The target is a protein of the antibiotic biosynthesis monooxygenase family from an unclassified Pseudomonas, possibly a single domain of it. Its site combines a strand edge, a neighbouring helical patch and nearby loops.

Target sequence: MPITAINTVAIHGIPGQAAPLHARLQQLLEVLLRHSGCATYGLIRSHEDDNTWIMTGYWYSAASLIEHLNMPCLGALFELTADRLATGLRFATYRIADSASS

The binder is a nanobody, and residues are numbered sequentially along each chain, not by an antibody scheme.

Starting binder: EVQLVESGGGLVQAGGSLRLSCAASGFTSSDYSAYWYRQAPGKEREWVAAISSTGSTKYADSVKGRFTISRDNSKNTVYLQMNSLKPEDTAVYYCNVEVKESPYVTEFYWGQGTQVTVSS

Predicted structure:
């Protein structure tokens, strides 16, 4: 099935907390990859800011992505700020640029 | 850089009042929702109050009638007026801001927290 929807989550990590933050994000990725609508989910870091982490999800449908964004499993991301590992999150969604639709 | 700074916490006797402030900087939009959460030692963080970008408010049952959330968009500041305080209200209080930049981009920010201690 083709990828039709993409999301990103940027995590603004607190300096000095990289190891525990990385471990928590990897645990979350394992849970997120079990979602049947998810093709893959990756974790990358910013070239310009060692404290910025980016999660990128690839989805078979917009409906599956929307269901993901409403799921309690995203509570794990909010726990990062509660546990003083991060100060902010930025969620963004994108569509595939595979046709001229305008 | 977006920063949230909570202030106004302190030590107060039961029955007393405090007003918490959450000063936001690093963004220019007033189109955001704000939340107060609290976490007591050894307990999970719990939601306390919310205020929408249009001023609609919601409260946890444990604080209804005692706490009031408000906002002053000209100062980019959110307030929590806490009246009739009880020892059970003792916690670190956190401000959270949700910024919906568009239907496709949402940001969340958290402050460092301010301690509230209510003595019996």
């Amino acid at each position: 099935m083709p990828i039709t929807a993409i999301n990103t989550v940027a995590i603004h990590g607190i300096p000095g907390q990289a190891a525990p933050l990385h471990a928590r994000l990897q645990q979350l990725l394992e849970v997120l990859l079990r979602h049947s609508g998810c093709a893959t989910y990756g974790l990358i870091r910013s070239h310009e800011d060692d404290n910025t982490w980016i999660m990128t999800g690839y989805w078979y449908s917009a409906a599956s992505l929307i269901e993901h964004l409403n799921m309690p499993c995203l509570g794990a991301l909010f726990e990062l700020t509660a546990d003083r590992l991060a100060t902010g999150l930025r969620f963004a969604t994108y569509r595939i640029a595979d046709s001229a639709s305008s | 850089e977006v920063q949230l700074v909570e202030s106004g916490g302190g030590l107060v006797q039961a029955g007393g009042s405090l007003r918490l402030s959450c000063a936001a900087s690093g963004f220019t939009s007033s189109d955001y929702s704000a939340y107060w959460y609290r976490q007591a030692p050894g307990k999970e963080r719990e939601w306390v109050a919310a205020i929408s970008s249009t001023g609609s408010t919601k409260y946890a049952d444990s604080v209804k009638g005692r706490f009031t959330i408000s906002r002053d968009n000209s100062k980019n500041t959110v307030y929590l007026q806490m009246n009739s305080l009880k020892p059970e209200d003792t916690a670190v209080y956190y401000c959270n801001v949700e910024v919906k930049e568009s239907p496709y981009v949402t940001e969340f920010y958290w402050g460092q927290g301010t301690q509230v201690t209510v003595s019996s």

The binder's CDR3 loop lies along the target strand from Thr87 to Thr93, held by backbone hydrogen bonds, while framework residues meet the target's Thr81, Ala82 and Arg84. All structures and binding outcomes here are computed, not measured. Each step mutates the parent, meaning the best binder so far, and is judged against it.

## Step 1: Positions 101, 105 and 107

Are glutamate 101 to glutamine, valine 105 to isoleucine and glutamate 107 to tyrosine, taken together, positive, negative or null for affinity?

Result: Negative, most likely, with a large predicted drop.

In the parent, both CDR3 glutamates form salt bridges with the target's Arg90, and Val105 rests against that arginine and the target's Ala92. The variant cannot be placed on the target with confidence. Removing the negative charges beside Arg90 is a plausible cause, but this step cannot divide the blame.

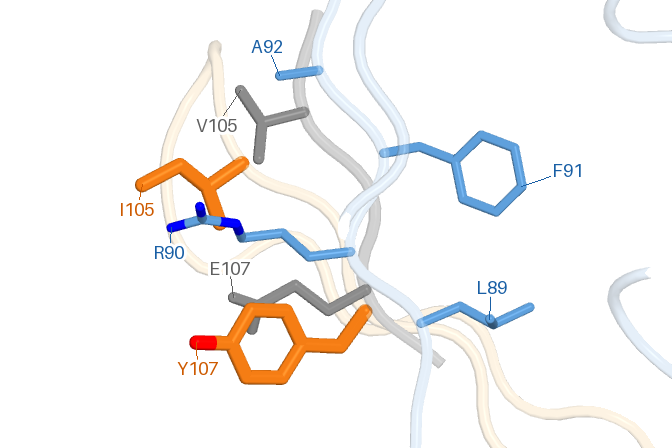
Valine 105 to isoleucine and glutamate 107 to tyrosine near the target's Arg90 and Ala92, with old side chains gray, new ones orange and target residues blue. The close-ups each come from a single predicted structure, whose polar contacts are dashed; the text counts only contacts that most of the models share.

## Step 2: Position 103

How would proline 103 to glutamate change the interaction with the target?

Result: It likely wouldn't change it, according to the prediction.

Neither residue makes lasting contact with the target from this CDR3 position. Trading a rigid ring for a flexible, charged side chain appears tolerable here, perhaps because the charge has no partner. The parent stays.

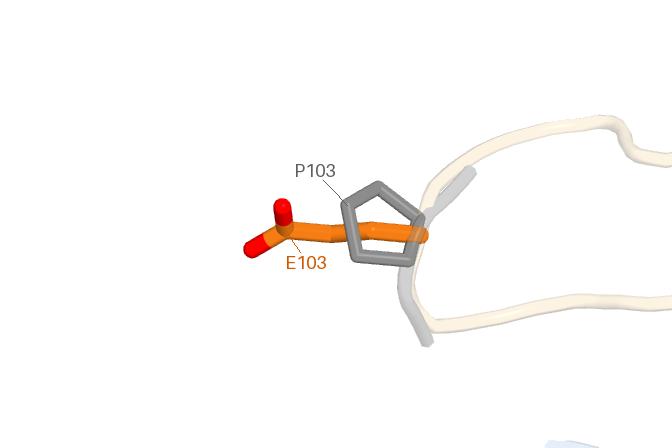
Proline 103 to glutamate, with no target residue close enough to draw.

## Step 3: Positions 98, 103 and 105

Is binding lost with glutamate 98 to lysine, proline 103 to glutamate and valine 105 to isoleucine?

Result: No, predicted binding is preserved at about the same level.

Binder positions 98 and 103 stay clear of the target before and after. Ile105 lies against the target's Arg90 and Ala92, just as valine does. Both side chains are hydrophobic and branch near the backbone, which suits a strand, and the extra carbon brings no evident gain. None of these mutations is kept.

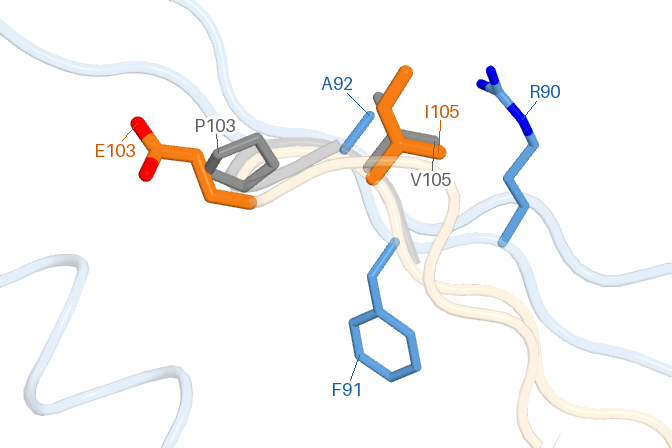
Valine 105 to isoleucine and proline 103 to glutamate, with the target's Arg90, Phe91 and Ala92.

## Step 4: Positions 104 and 108

Suppose you could order a variant with tyrosine 104 to serine and phenylalanine 108 to leucine. Would it bind better or worse than the parent?

Result: Worse; predicted binding drops sharply.

The parent's Tyr104 shares a backbone hydrogen bond with the target's Thr93. Its Phe108 bonds likewise to the target's Leu89 and sets its ring against the target's Phe78 and Phe91. No reliable binding mode emerges for the variant. Leucine is hydrophobic but may fit that aromatic patch poorly, and the serine could also contribute.

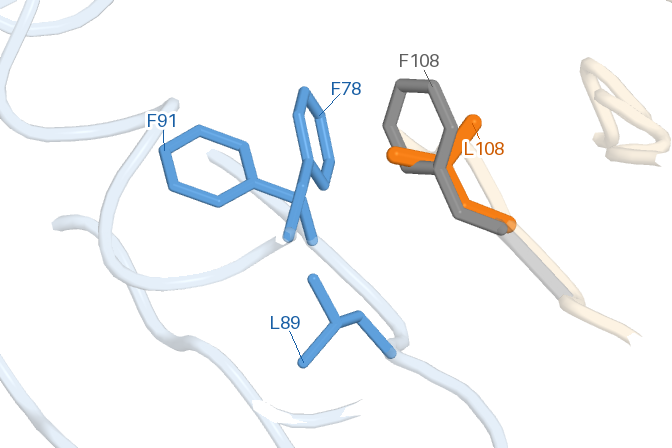
Phenylalanine 108 to leucine beside the target's Phe78, Leu89 and Phe91.

## Step 5: Position 107

How would you rate glutamate 107 to leucine for affinity: positive, negative or null?

Result: Negative, most likely; predicted affinity plainly falls.

The binder's Glu107 both lies along the target's Arg90 and pairs with its charge. Leucine could offer the nonpolar contact but not the salt bridge, and the variant's position on the target becomes uncertain. Since this mutation comes alone, it suggests that the charge matters.

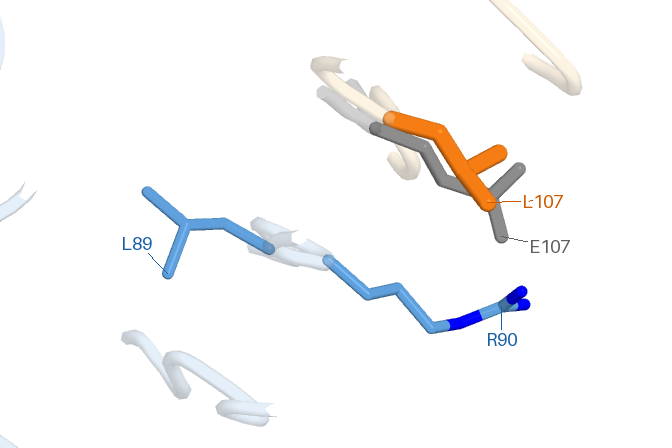
Glutamate 107 to leucine beside the target's Leu89 and Arg90.

## Step 6: Positions 105 and 108

What would valine 105 to tryptophan and phenylalanine 108 to leucine do to the interaction?

Result: They would weaken it greatly, the model predicts.

The binder gives up its ring against the target's Phe78 and Phe91, and gains a bulky one where valine meets the target's Arg90 and Ala92. No dependable complex results. Leu108 is shared with step 4, which casts suspicion on it, though crowding by tryptophan is also possible.

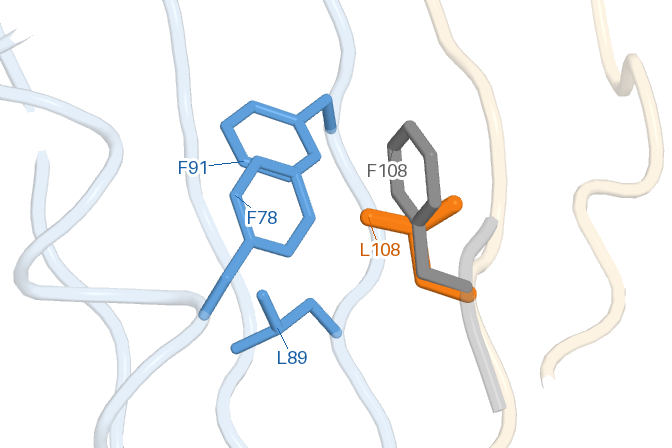
Phenylalanine 108 to leucine, laid onto the parent's pose, with the target's Phe78, Leu89 and Phe91.

## Step 7: Positions 104 and 105

Is binding lost with tyrosine 104 to leucine and valine 105 to tyrosine?

Result: Yes, predicted binding declines steeply.

These residues hold one end of the paired strand, by the target's Ala92 and Thr93, and the variant finds no convincing placement. Leucine can in principle make the same backbone bond as Tyr104, so a side-chain effect seems likelier. Position 105 may lack room for a ring, or position 104 may need its tyrosine.

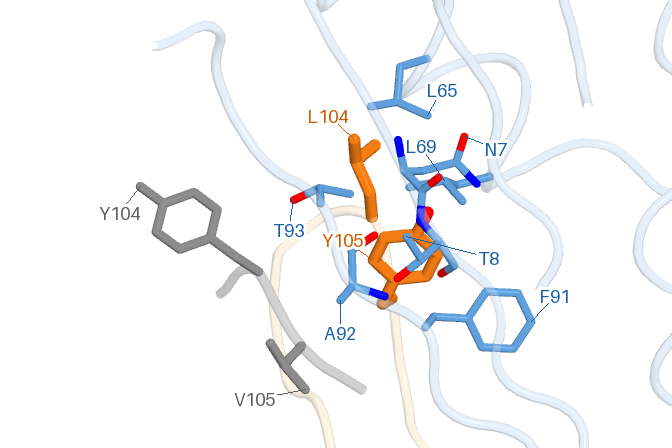
Valine 105 to tyrosine and tyrosine 104 to leucine, laid onto the parent's pose, with target residues including Phe91, Ala92 and Thr93.

## Step 8: Position 107

If you ordered glutamate 107 to tyrosine alone, would it bind better or worse than the parent?

Result: Worse; predicted binding drops a long way.

A tyrosine ring can stack on an arginine, but it carries no charge to replace the salt bridge with the target's Arg90. The model cannot settle on a complex. This mutation alone would therefore be enough to account for the large loss in step 1.

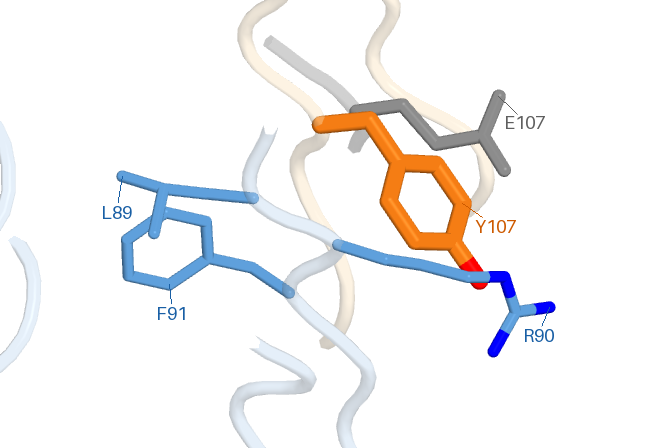
Glutamate 107 to tyrosine, laid onto the parent's pose, with the target's Leu89, Arg90 and Phe91.

## Step 9: Positions 101, 104 and 109

Is the combination of glutamate 101 to serine, tyrosine 104 to tryptophan and tyrosine 109 to proline positive, negative or null for affinity?

Result: Most likely negative, by a wide predicted margin.

In the parent, Glu101 pairs with the target's Arg90, Tyr104 bonds to its Thr93, and Tyr109 only grazes its His12, Thr87 and Gly88. The variant has no trustworthy pose. Proline lacks a backbone NH and tends to disrupt strands, so it may disturb the pairing on either side, but no mutation is isolated.

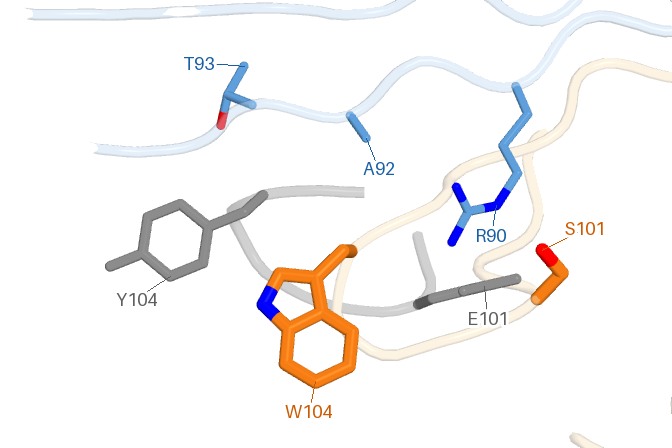
Tyrosine 104 to tryptophan and glutamate 101 to serine, laid onto the parent's pose, with the target's Arg90, Ala92 and Thr93.

## Step 10: Positions 108 and 109

How would phenylalanine 108 to tyrosine and tyrosine 109 to tryptophan change the interaction?

Result: They would strengthen it, by the prediction.

Tyr108 keeps the ring contact with the target's Phe78 and Phe91 and the backbone bond to its Leu89. Trp109 settles against the target's His12, Thr87 and Gly88, which tyrosine only brushes. Glycine has no side chain, so it plausibly leaves room for a broad, flat ring. Both mutations pass into the new parent.

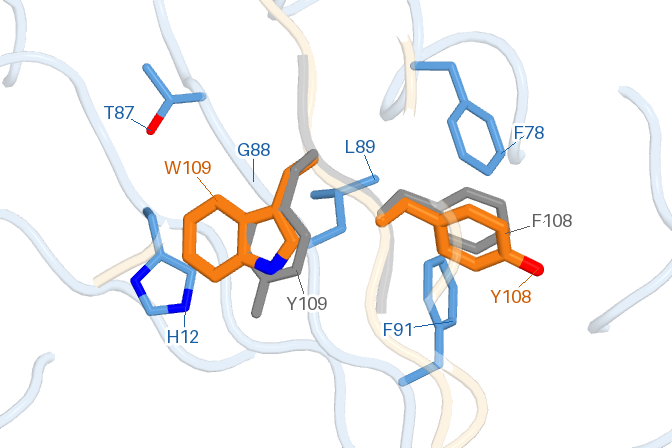
Phenylalanine 108 to tyrosine and tyrosine 109 to tryptophan, with target residues including His12, Phe78, Gly88 and Phe91.

## Step 11: Position 107

In this new parent, is binding lost with glutamate 107 to tyrosine?

Result: Yes, predicted binding declines.

This time the contacts can be seen. Tyr107 lies against the target's Arg90 and hydrogen bonds to it, but the salt bridge is gone, as is the one from the binder's Glu101. A neutral hydrogen bond seems a poor substitute for charge pairing here. Glu107 stays.

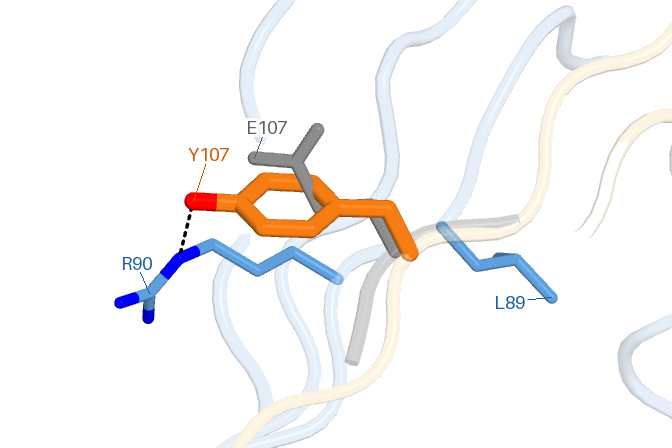
Glutamate 107 to tyrosine next to the target's Leu89 and Arg90.

## Step 12: Position 54

Would an order for threonine 54 to serine get you a better or worse binder than the parent?

Result: Better; predicted binding improves.

This CDR2 residue has no stable target contact with or without its methyl group. Elsewhere, the binder's framework Gly111 gains a backbone hydrogen bond to the target's Arg84. The contacts do not explain how the mutation would bring that about. Ser54 is carried forward.

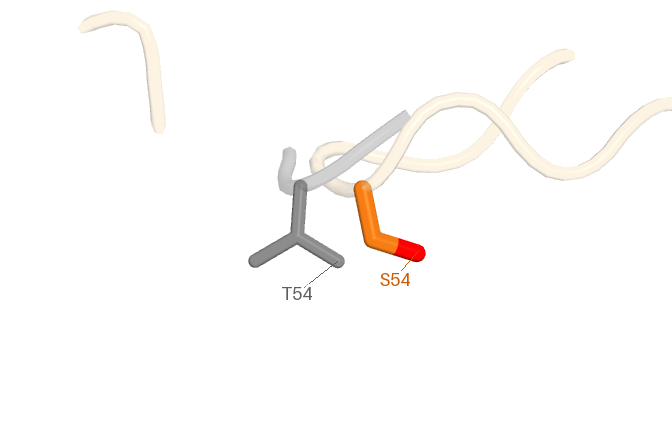
Threonine 54 to serine, with no target residue near enough to show.

## Step 13: Position 108

Would you rate tyrosine 108 to phenylalanine as positive, negative or null for affinity?

Result: Null, most likely; the prediction hardly moves.

In the current parent, Tyr108 touches the target's Phe78, Leu89 and Phe91. Phenylalanine gives up the packing against Leu89 but keeps the backbone bond to it and the aromatic contacts. The hydroxyl seems dispensable, which points to Trp109 as the likelier source of the gain in step 10. The parent keeps Tyr108.

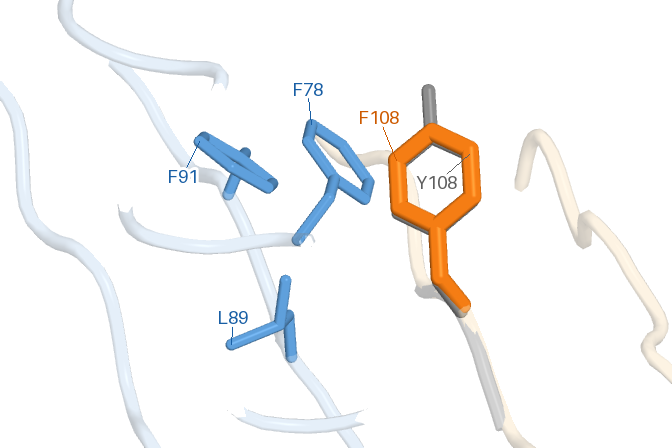
Tyrosine 108 to phenylalanine among the target's Phe78, Leu89 and Phe91.

## Step 14: Positions 107 and 108

How would glutamate 107 to serine and tyrosine 108 to arginine alter the interaction?

Result: They are predicted to weaken it severely.

Serine cannot form a salt bridge with the target's Arg90, and arginine brings a charge to the hydrophobic patch of the target's Phe78, Leu89 and Phe91. No credible complex is predicted. Either mismatch could be responsible, and the parent stays.

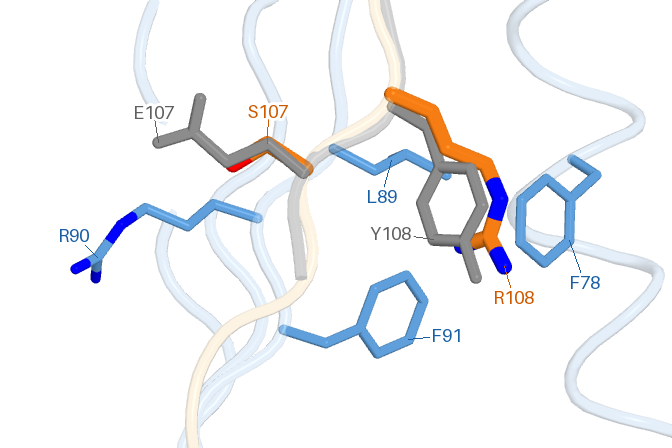
Tyrosine 108 to arginine and glutamate 107 to serine, laid onto the parent's pose, with the target's Phe78, Leu89, Arg90 and Phe91.

## Step 15: Positions 99, 101 and 108

Is binding lost with valine 99 to isoleucine, glutamate 101 to arginine and tyrosine 108 to phenylalanine?

Result: No, predicted binding increases.

Binder position 99 stays off the target, and Phe108 keeps its ring against the target's Phe78 and Phe91. Arg101 gives up the salt bridge to the target's Arg90 and finds no regular partner, so that bridge is evidently expendable in this combination. Phe108 alone makes little difference in step 13, which points to position 99, position 101 or the mutations acting together, but the contacts do not explain the gain. All three are carried forward.

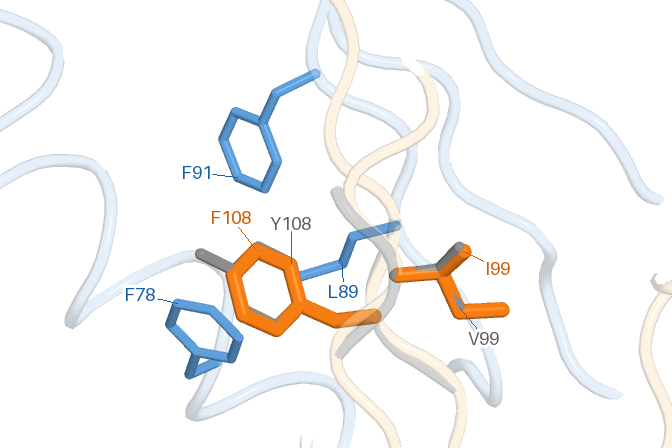
Tyrosine 108 to phenylalanine and valine 99 to isoleucine, with the target's Phe78, Leu89 and Phe91.

## Step 16: Positions 105 and 108

Suppose you order valine 105 to isoleucine with phenylalanine 108 to serine. Does it bind better or worse than the parent?

Result: Worse; predicted binding falls substantially.

Ile105 retains the contacts with the target's Arg90 and Ala92. Ser108 keeps the backbone bond to the target's Leu89 but no longer reaches its Phe78 or Phe91, and the binder's Arg45 stops pressing on the target's Thr81. Since isoleucine is tolerated in step 3, the missing ring is the probable cause. Neither mutation is kept.

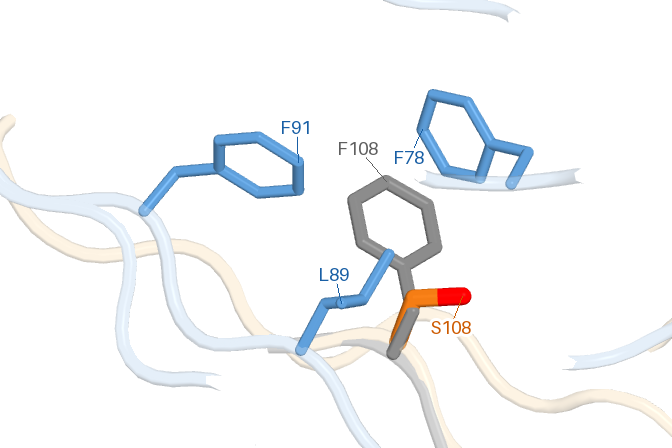
Phenylalanine 108 to serine facing the target's Phe78, Leu89 and Phe91.

## The overall best binder

The best design comes from step 15 and is predicted to bind far better than the start, with a confidently modelled interface.

Final binder: EVQLVESGGGLVQAGGSLRLSCAASGFTSSDYSAYWYRQAPGKEREWVAAISSSGSTKYADSVKGRFTISRDNSKNTVYLQMNSLKPEDTAVYYCNVEIKRSPYVTEFWWGQGTQVTVSS

It carries threonine 54 to serine, valine 99 to isoleucine, glutamate 101 to arginine and tyrosine 109 to tryptophan, while position 108 is back to phenylalanine.

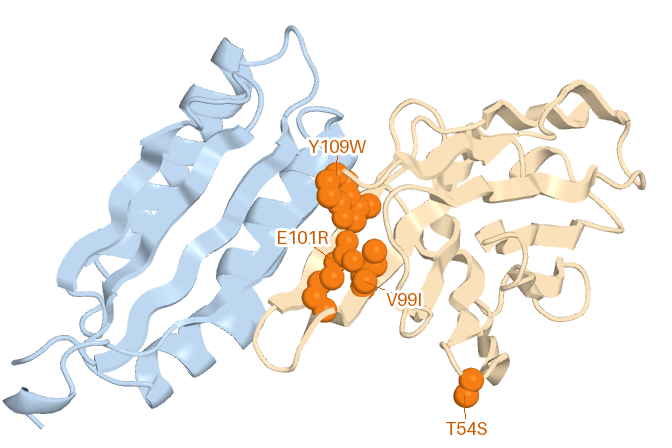
The whole final complex, with the target pale blue, the binder pale orange and side chains that differ from the start as orange spheres.

## What this target wants

The predictions favor a CDR3 that pairs with the target strand, with backbone bonds from binder positions 104, 106 and 108 and framework position 110 to the target's Thr93, Phe91, Leu89 and Thr87. Alongside, the binder's Arg45 and Trp110 meet the helix around the target's Thr81, and its Tyr94 and Gly111 engage the target's Arg84. The binder's Glu1 sits near the like-charged Asp49 of the target, a possible liability that remains untested.

Among binder side chains, the predictions favor glutamate at 107 for the target's Arg90, phenylalanine or tyrosine at 108 for its Phe78 and Phe91, and tryptophan at 109 over its His12 and Gly88. Valine or isoleucine suits 105, whereas 101 need not be acidic and 103 tolerates change.

Above all, they disfavor removing the charge at 107 or the ring at 108. Large rings at 105, proline at 109 and replacements for Tyr104 also appear only in variants predicted to bind far worse, though always alongside other mutations.